# Mutating an antibody Fv against Campylobacter lactoferrin binding protein

The target is Campylobacter lactoferrin binding protein, possibly one domain of it: MKKSLLFVALCAFAGQLAAAEMPAACEEYKKVSYDFIDSMAKQAQAQGKKDFDVAATKKEFEADYASIKKMSKEEQESTCNQGIAEVKELENMLKMMGSIK

The starting Fv, with VH and VL each numbered sequentially: VH: EVQLVESGGGVVQPGRSLRLSCAASGFAFFFATMHWVRQAPGKGLEWVAVILFNGSLKYYADSVKGRFTISRDNSKSTLYLQMNNLRAEDTAVYYCARNVYYDSDDDDDYYYAIAYWGQGTLVTVSS VL: QSVLTQPPSVSAAPGQKVTISCSGSSSLIGSDSLSWYQQLPGTAPKLLIYDVSKRPSGIPDRFSGSKSGTSATLGITGLQTGDEADYYCGTPDSSLNRYVFGGGTKLTVL

Structure prediction before any mutation:
């Protein structure tokens, strides 16, 4: 296990650096987006609403995120920073309207 | 670069239906708040509808409620407007537009502005 | 009829200053979310001012915005012939979950 785990970790790390070097802003965008989607699911359940389909929603996000990977690195950084801002402001707007806590 | 390209406009008779499309590129479409705004010939801007992120929240102008449906396909980065039971007063250029949320100087406030606009598609409802 | 009221037209000579008013209820004007849009002849609208007084990148500082009471004001100094356009105020109306535009003001540069 130790040798196999180390080999997998090194290959995965090298692969990520070589194949898909995205700006740090895009890793943050993905994190805040997943946290928001999880928060929406939690709120829906707490309010007794119909189940929020977390898996389907994250799959839609991943499709959109994949389109960002096709952009230039300058466009990726700008797009991901703008996405972070939109998630934050959307969350604030929904809280004020009473749609989420 | 943000691009919004509307299509599907044309000449239709009253009572008929038409579906507008807006192809979006150059931004993270999934969380983008999207609008339709129309402008009758020689008239001012009229807000028509808005759709939030995955279509969970949609709002309409009173003039189109029950007749128009805003929708989106996030996998295609495309916004739609289904227009049913069209009337002569629906004749307009229809703009696809993207909202941008701006930080308030006061963290307790939020606001948004319609920052990006397509070039529009003309819908003419005429007998 | 618009719930945001603008004068139908204003005019001024090149180099002068003009103001365009936008009046509405205290709830509409009192929010910090009011924007101004410029529509040049034959083109789509363009965001000119947001958050009452802030300019997007690329908008020169001769365009300014302010509000007081039940009125918001767009100011344009150093008028140029290229400023001849229609101008709209717009703001979200959170009480009705909608966006509202003013009726528009045609600026003529004489």
């Amino acid at each position: 296990m130790k040798k196999s785990l180390l080999f997998v970790a090194l290959c995965a790390f090298a692969g990520q650096l070589a194949a898909a070097e995205m700006p740090a802003a895009c890793e943050e965008y993905k994190k805040v987006s997943y946290d928001f989607i999880d928060s929406m699911a939690k709120q829906a359940q707490a309010q007794g609403k119909k189940d929020f389909d977390v898996a389907a929603t994250k799959k839609e996000f991943e499709a959109d995120y994949a389109s960002i990977k096709k952009m230039s690195k300058e466009e990726q950084e700008s797009t991901c920073n703008q996405g972070i801002a939109e998630v934050k402001e959307l969350e604030n707007m929904l809280k004020m309207m009473g749609s989420i806590k | 670069e943000v691009q919004l390209v509307e299509s599907g406009g044309g000449v239709v008779q009253p009572g008929r239906s038409l579906r507008l499309s807006c192809a979006a590129s150059g931004f993270a479409f999934f969380f983008a708040t999207m609008h339709w705004v129309r402008q009758a010939p020689g008239k001012g801007l009229e807000w028509v509808a808005v759709i939030l992120f995955n279509g969970s929240l949609k709002y309409y102008a009173d003039s189109v409620k029950g007749r128009f449906t805003i929708s989106r396909d996030n996998s295609k980065s495309t916004l739609y407007l289904q227009m049913n039971n069209l009337r002569a007063e629906d004749t307009a250029v229809y703009y696809c537009a993207r909202n941008v949320y701006y930080d308030s100087d006061d963290d307790d406030d939020y606001y948004y502005a319609i920052a990006y606009w397509g070039q529009g598609t003309l819908v003419t409802v005429s007998s | 009829q618009s719930v945001l009221t603008q004068p139908p037209s204003v005019s001024a000579a090149p180099g002068q200053k003009v103001t365009i008013s936008c009046s509405g209820s205290s709830s509409l004007i009192g929010s910090d979310s009011l924007s101004w849009y410029q529509q040049l002849p034959g083109t789509a609208p363009k965001l000119l001012i947001y958050d009452v007084s802030k300019r997007p990148s690329g908008i020169p500082d001769r365009f300014s915005g302010s509000k007081s009471g039940t009125s918001a004001t767009l100011g344009i100094t150093g008028l140029q012939t290229g400023d001849e356009a229609d101008y709209y105020c717009g703001t979200p109306d959170s009480s009705l979950n909608r966006y509202v535009f003013g009726g528009g003001t045609k600026l003529t540069v004489l």

All structures and binding outcomes here are computed predictions, not measurements.

## 1. VH I114R

What does replacing this CDR-H3 isoleucine with arginine do?

Predicted affinity rises, and the candidate becomes the incumbent. Neither residue holds a target contact, so the effect seems indirect. The pose shifts: VH V100 gains target A85 and E86, VH F31 takes over target I37 from VH F30, and VH Y101 stops packing against target E89 and L90.

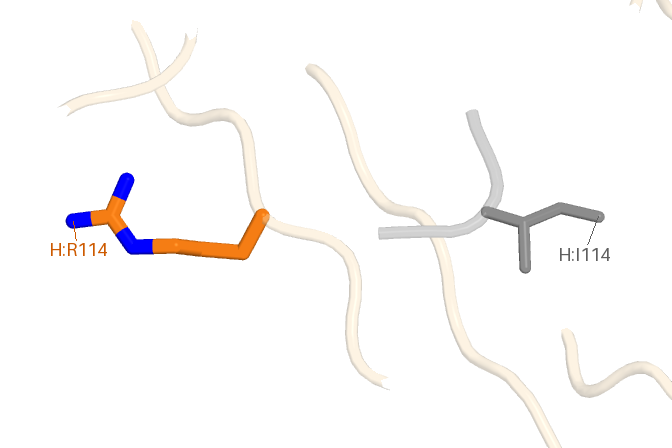
VH I114R, old binder overlaid on the new pose, with the old side chain gray, the new orange, and no target residue (blue elsewhere) close enough to draw. These views use one predicted model apiece and draw its polar contacts as dashes; the text follows the consensus of the predictions, so the two can differ.

## 2. VH F30G

How does glycine fare at this CDR-H1 position?

The modelled interface deteriorates sharply. The phenylalanine lies against target E60, F61 and D64, whereas glycine only grazes D64. Neighbouring VH F31 also loses target Y29 and F36, suggesting that the ring supports the wider patch.

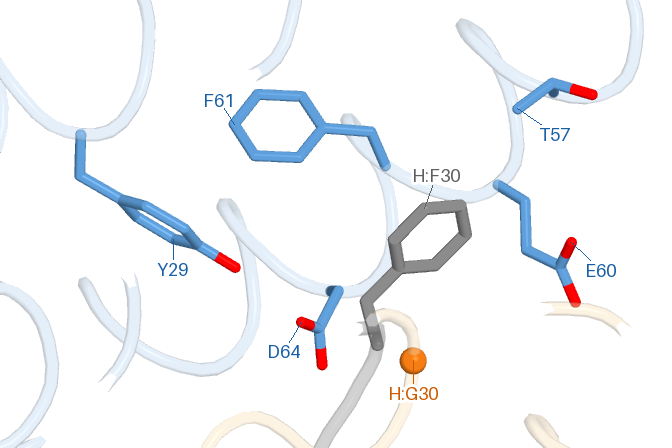
VH F30G with target Y29, T57, E60, F61 and D64.

## 3. VH Y102I

What if this CDR-H3 tyrosine becomes isoleucine?

Predicted affinity falls. Tyrosine rests on target A85 and K88, but isoleucine merely brushes A85, and VH V100 and VH Y112 lose packing too. The branched side chain probably lacks the ring's reach.

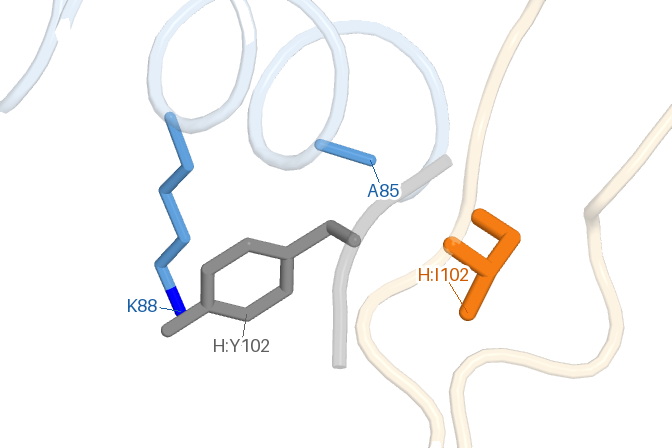
VH Y102I with target A85 and K88.

## 4. VH F29I, R98S and N99S

What comes of one CDR-H1 mutation and two CDR-H3 serines?

They are predicted to weaken binding. The salt bridge from VH R98 to target E86 disappears, the pose shifts, and VH F53 leaves target M40. The bridge is a plausible cause, though it is not tested alone.

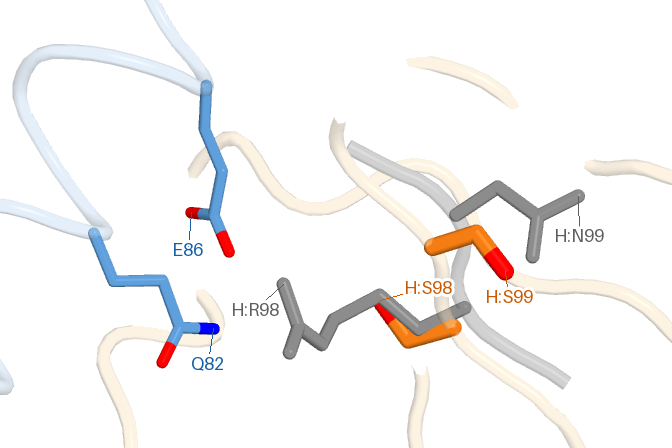
VH R98S and N99S with target Q82 and E86.

## 5. VH Y101K

How does lysine compare with this CDR-H3 tyrosine?

By the model, the candidate is less likely to bind. A backbone hydrogen bond to target E89 goes, and lysine forms no salt bridge despite its complementary charge. VH Y112 also loses target A85, so the ring may help organize the loop.

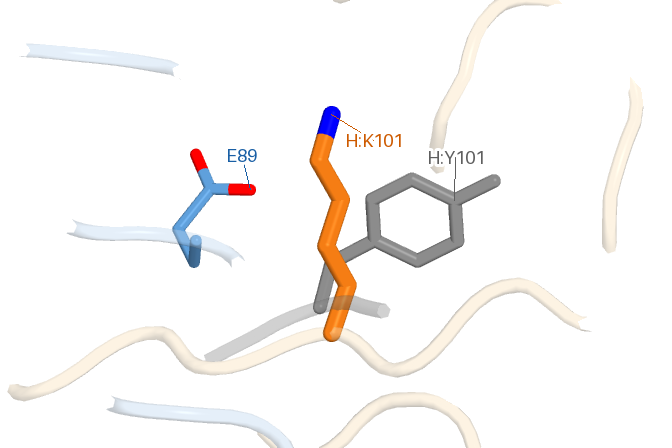
VH Y101K with target E89.

## 6. VH Y102V

What happens with valine at VH position 102?

The modelled interface deteriorates. Valine keeps target A85 but, like isoleucine, misses target K88. A small hydrophobic side chain apparently cannot span both helix turns.

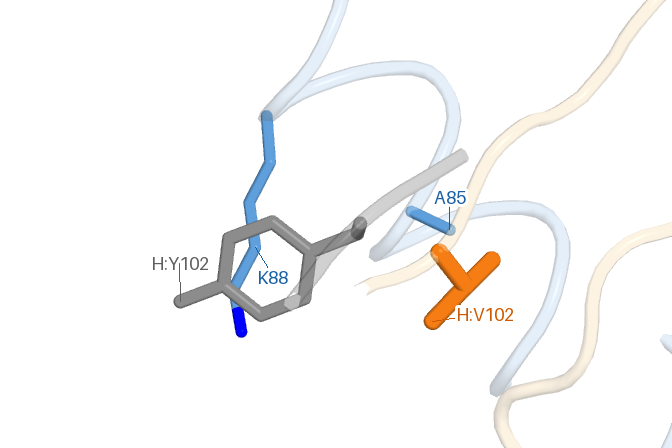
VH Y102V with target A85 and K88.

## 7. VH F27L, A32Q and R98P

How do these CDR-H1 and CDR-H3 mutations combine?

Predicted affinity falls. VH Q32 adds hydrogen bonds to target Q82 and E86, but VH L27 hardly reaches Q82 and proline removes the E86 salt bridge. The losses seem to outweigh the gains, though their shares are unknown.

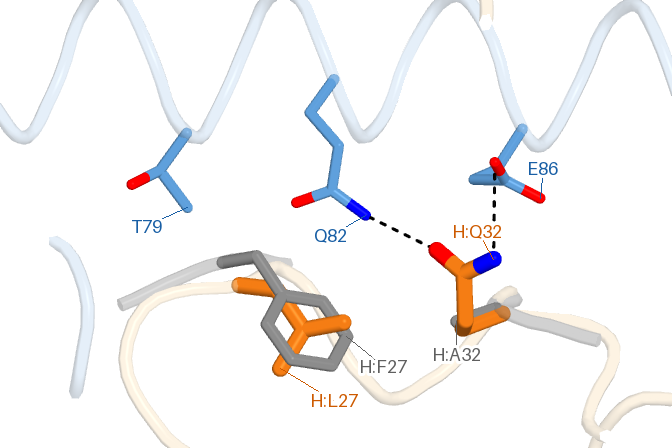
VH F27L and A32Q with target T79, Q82 and E86.

## 8. VH Y112R

What does arginine do in place of this CDR-H3 ring?

It is predicted to weaken binding. Tyrosine covers target Q82 and A85, while arginine finds no lasting partner. This uncharged patch probably suits a flat ring better than a flexible cation.

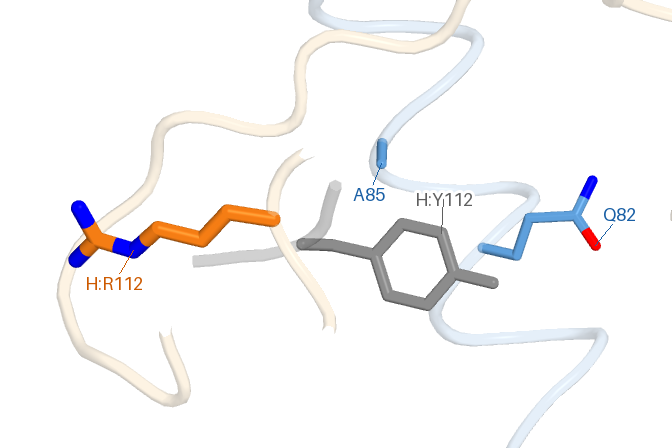
VH Y112R with target Q82 and A85.

## 9. VH F30R, F53Y and Y112T

What follows from mutating one aromatic residue in each VH CDR?

The candidate is far less likely to bind, by the model. It cannot be placed reliably, so its contacts are unknown. Possible costs include losing the VH F30 ring beside target F61 and bringing a hydroxyl toward nonpolar target F36, M40 and L90.

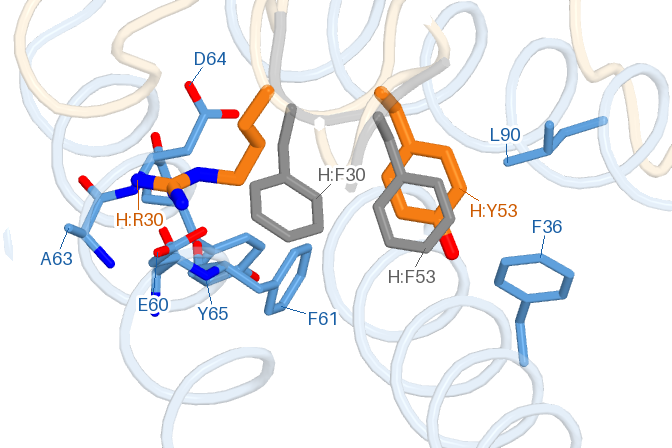
VH F30R and F53Y, overlaid on the incumbent's pose, with target residues including F36, E60, F61, D64 and L90.

## 10. VH N54P

What is the effect of proline in CDR-H2?

The modelled interface improves, making this the incumbent. Asparagine only skims target M40 and F52; proline settles against F52, and VH F53 gains target T57. A nonpolar ring plausibly suits this aromatic neighbour, offsetting the loss of VH F30's backbone hydrogen bond to target D64.

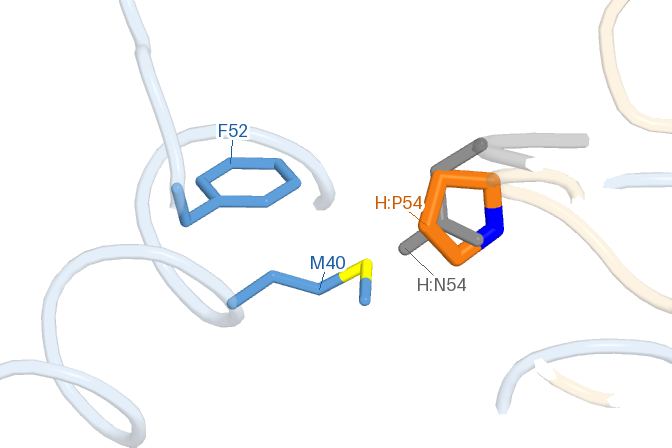
VH N54P with target M40 and F52.

## 11. VH A28G, Y101W and Y116W

How do a CDR-H1 glycine and two CDR-H3 tryptophans fare?

Predicted affinity falls. Glycine gives up light contacts around target Y29, T79 and G83, VH W101 lacks the backbone hydrogen bond to target E89, and VH position 116 stays out of contact. No single mutation can be blamed.

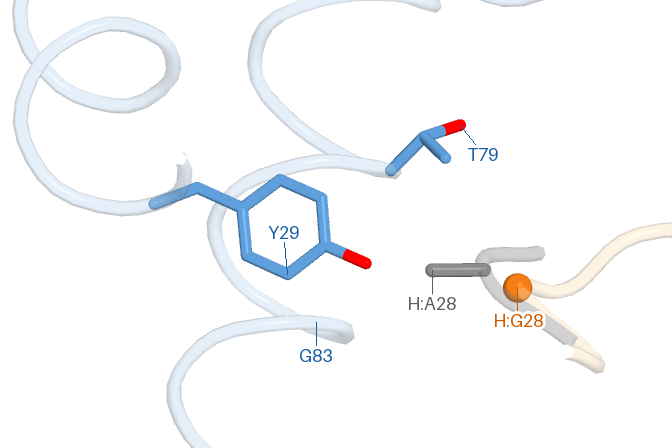
VH A28G with target Y29, T79 and G83.

## 12. VH Y101F

Does removing this tyrosine's hydroxyl matter?

Predicted affinity is about unchanged, and the incumbent stays. Phenylalanine, like lysine, loses the backbone hydrogen bond to target E89. That bond therefore seems dispensable, and the six-membered ring more important.

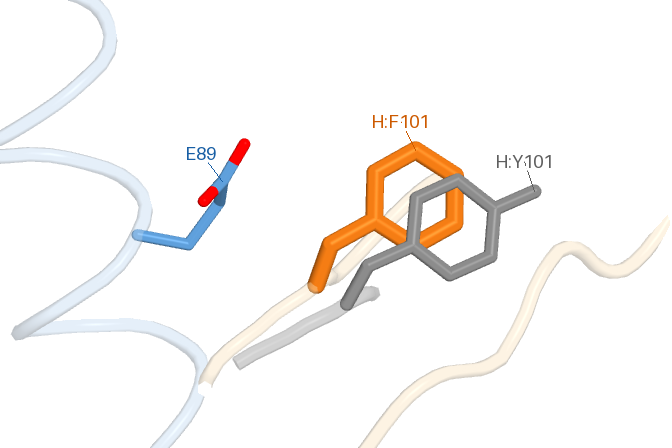
VH Y101F with target E89.

## 13. VH L52Y, N99G and Y112G

What if CDR-H2 gains a tyrosine and CDR-H3 two glycines?

The modelled interface deteriorates. VH Y52 keeps target L90 and trades L94 for M93, while VH G112 abandons target Q82 and A85. That loss echoes candidate 8, although the other mutations may contribute.

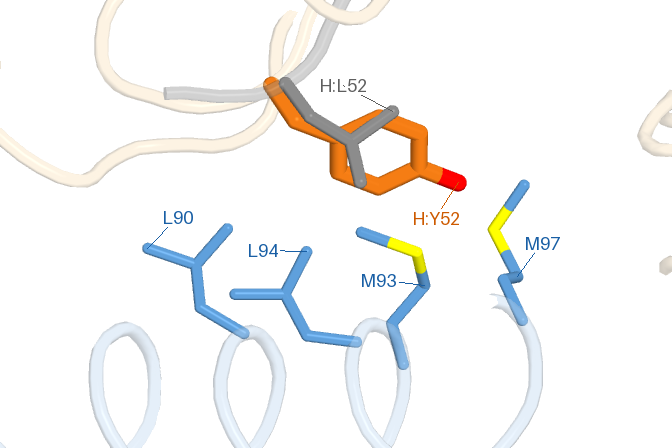
VH L52Y with target L90, M93, L94 and M97.

## 14. VH G26S, F31Y and Y102I

What happens when two CDR-H1 mutations join VH Y102I?

Predicted affinity falls steeply, and no dependable pose emerges. VH F31 normally sits among target Y29, S33, F36, I37, F61, V87 and L90. A hydroxyl may be costly in this largely hydrophobic pocket, but VH Y102I is already unfavourable alone.

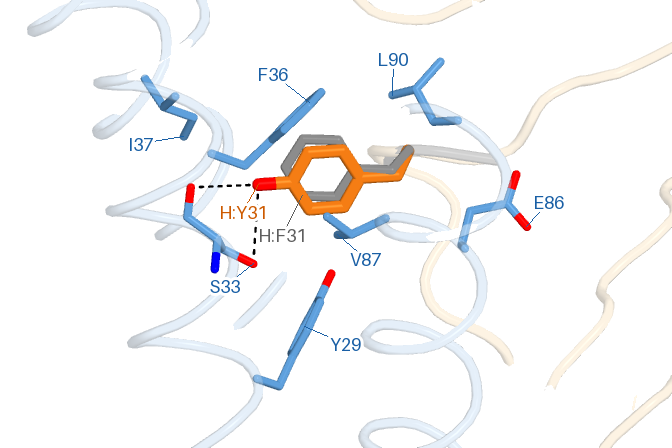
VH F31Y with target Y29, S33, F36, I37, E86, V87 and L90.

## 15. VH V100P, VH Y101F and VL S94K

What results from mutating CDR-H3 and CDR-L3 together?

The combination is predicted to strengthen binding and becomes the incumbent. VH P100 drops valine's contacts with target A85 and E86, VH F101 grazes target E89, and VL K94 keeps serine's partner, target M96. VH D109 gains a salt bridge to target K88 as VH Y102 leaves it, and VH Y112 trades target A85 for N81. This rearrangement may explain the gain, which no single mutation can claim.

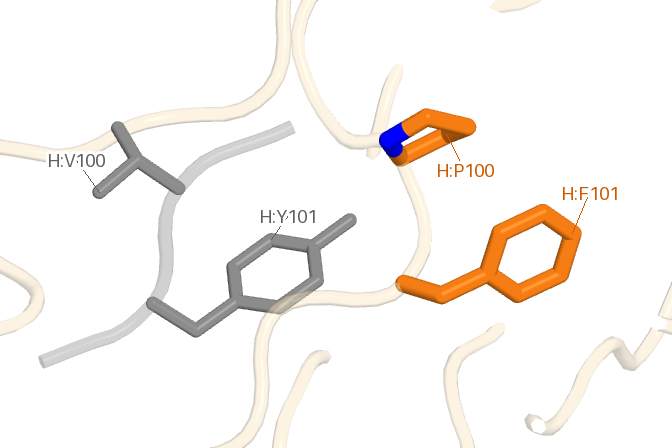
VH V100P and Y101F, old binder overlaid on the new pose, with no target residue close enough to draw.

## 16. VH A28M

How does a longer side chain fare at this CDR-H1 position?

The modelled interface deteriorates greatly. Methionine reaches target Y29, D64, I68 and T79, but alanine's backbone hydrogen bond to target Q82 is lost, as is the bridge from VH D109 to target K88. The added bulk probably disturbs how the loops sit.

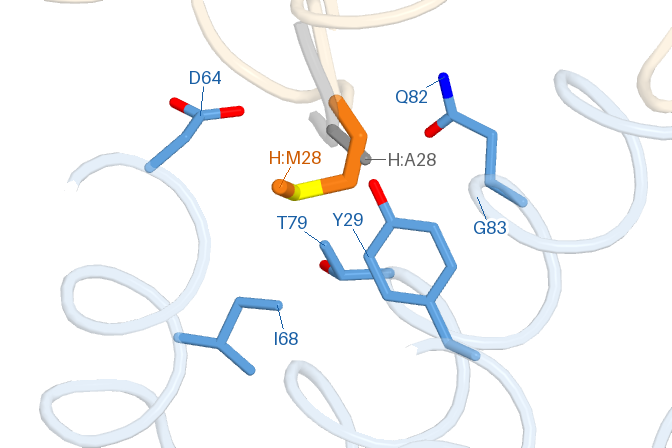
VH A28M with target Y29, D64, I68, T79, Q82 and G83.

## 17. VH F31E, VH Y102R and VL N97I

What do two new charges and a CDR-L3 isoleucine bring?

By the model, the candidate is much less likely to bind. Its placement is too uncertain to read contacts from. Burying a carboxylate in VH F31's pocket is a likely penalty, though not an isolated one.

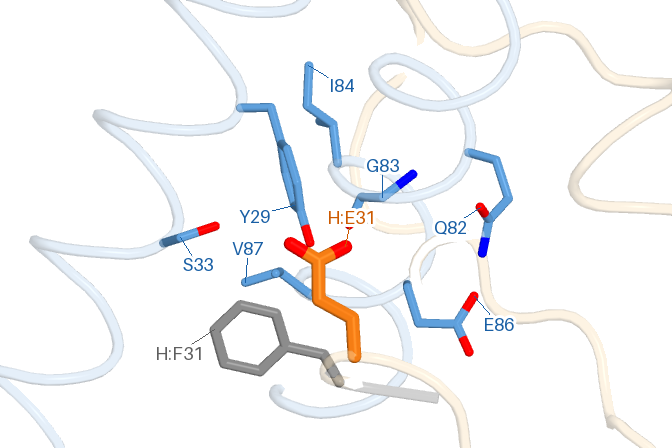
VH F31E, overlaid on the incumbent's pose, with target residues including Y29, S33, E86 and V87.

## 18. VH F31V

What if VH position 31 stays hydrophobic but shrinks?

Predicted affinity falls sharply. Valine keeps only target Y29 from the pocket and otherwise meets target Q82 and G83. The pose shifts, taking VH F30 off target E60 and F61. Filling the pocket appears to require size as well as hydrophobicity.

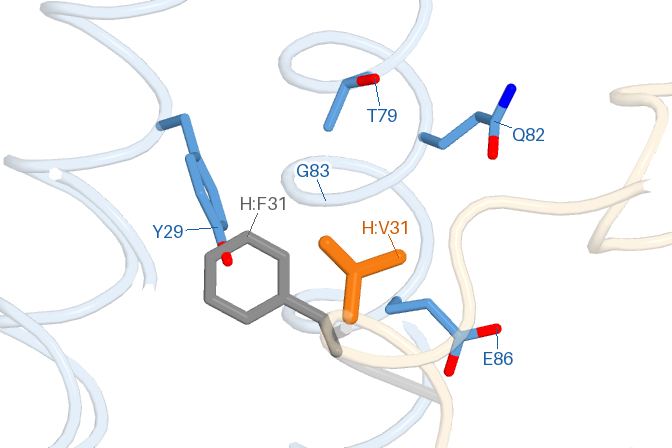
VH F31V, old binder overlaid on the new pose, with target Y29, T79, Q82, G83 and E86.

## What the predictions favor

Candidate 15 is the best design, with predicted affinity far above the start and a confidently modelled interface. It carries VH N54P, V100P, Y101F and I114R, plus VL S94K.

Its sequence: VH: EVQLVESGGGVVQPGRSLRLSCAASGFAFFFATMHWVRQAPGKGLEWVAVILFPGSLKYYADSVKGRFTISRDNSKSTLYLQMNNLRAEDTAVYYCARNPFYDSDDDDDYYYARAYWGQGTLVTVSS VL: QSVLTQPPSVSAAPGQKVTISCSGSSSLIGSDSLSWYQQLPGTAPKLLIYDVSKRPSGIPDRFSGSKSGTSATLGITGLQTGDEADYYCGTPDKSLNRYVFGGGTKLTVL

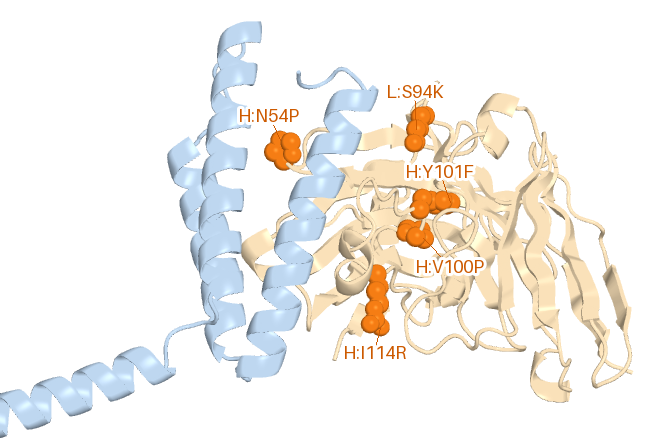
The final complex, target pale blue and binder pale orange, with mutated side chains as orange spheres.

The predictions favor an aromatic core against the target's helices: VH F31 in the hydrophobic pocket, VH F30 beside target F61, and VH F53 over target F36, M40 and L90. Next to these, they prefer a small alanine at VH 28 and proline at VH 54.

Along the target's polar stretch, the favored design pairs VH R98 with target E86 and E89, and VH D109 with target K88. Rings are preferred at VH 101, 102 and 112, and arginine at VH 114 seems to help indirectly.

The predictions argue most strongly against shrinking VH F30 or F31 and against a long side chain at VH 28. Making the core rings more polar or removing VH R98 also looks unfavourable, though that evidence comes only from combined mutations.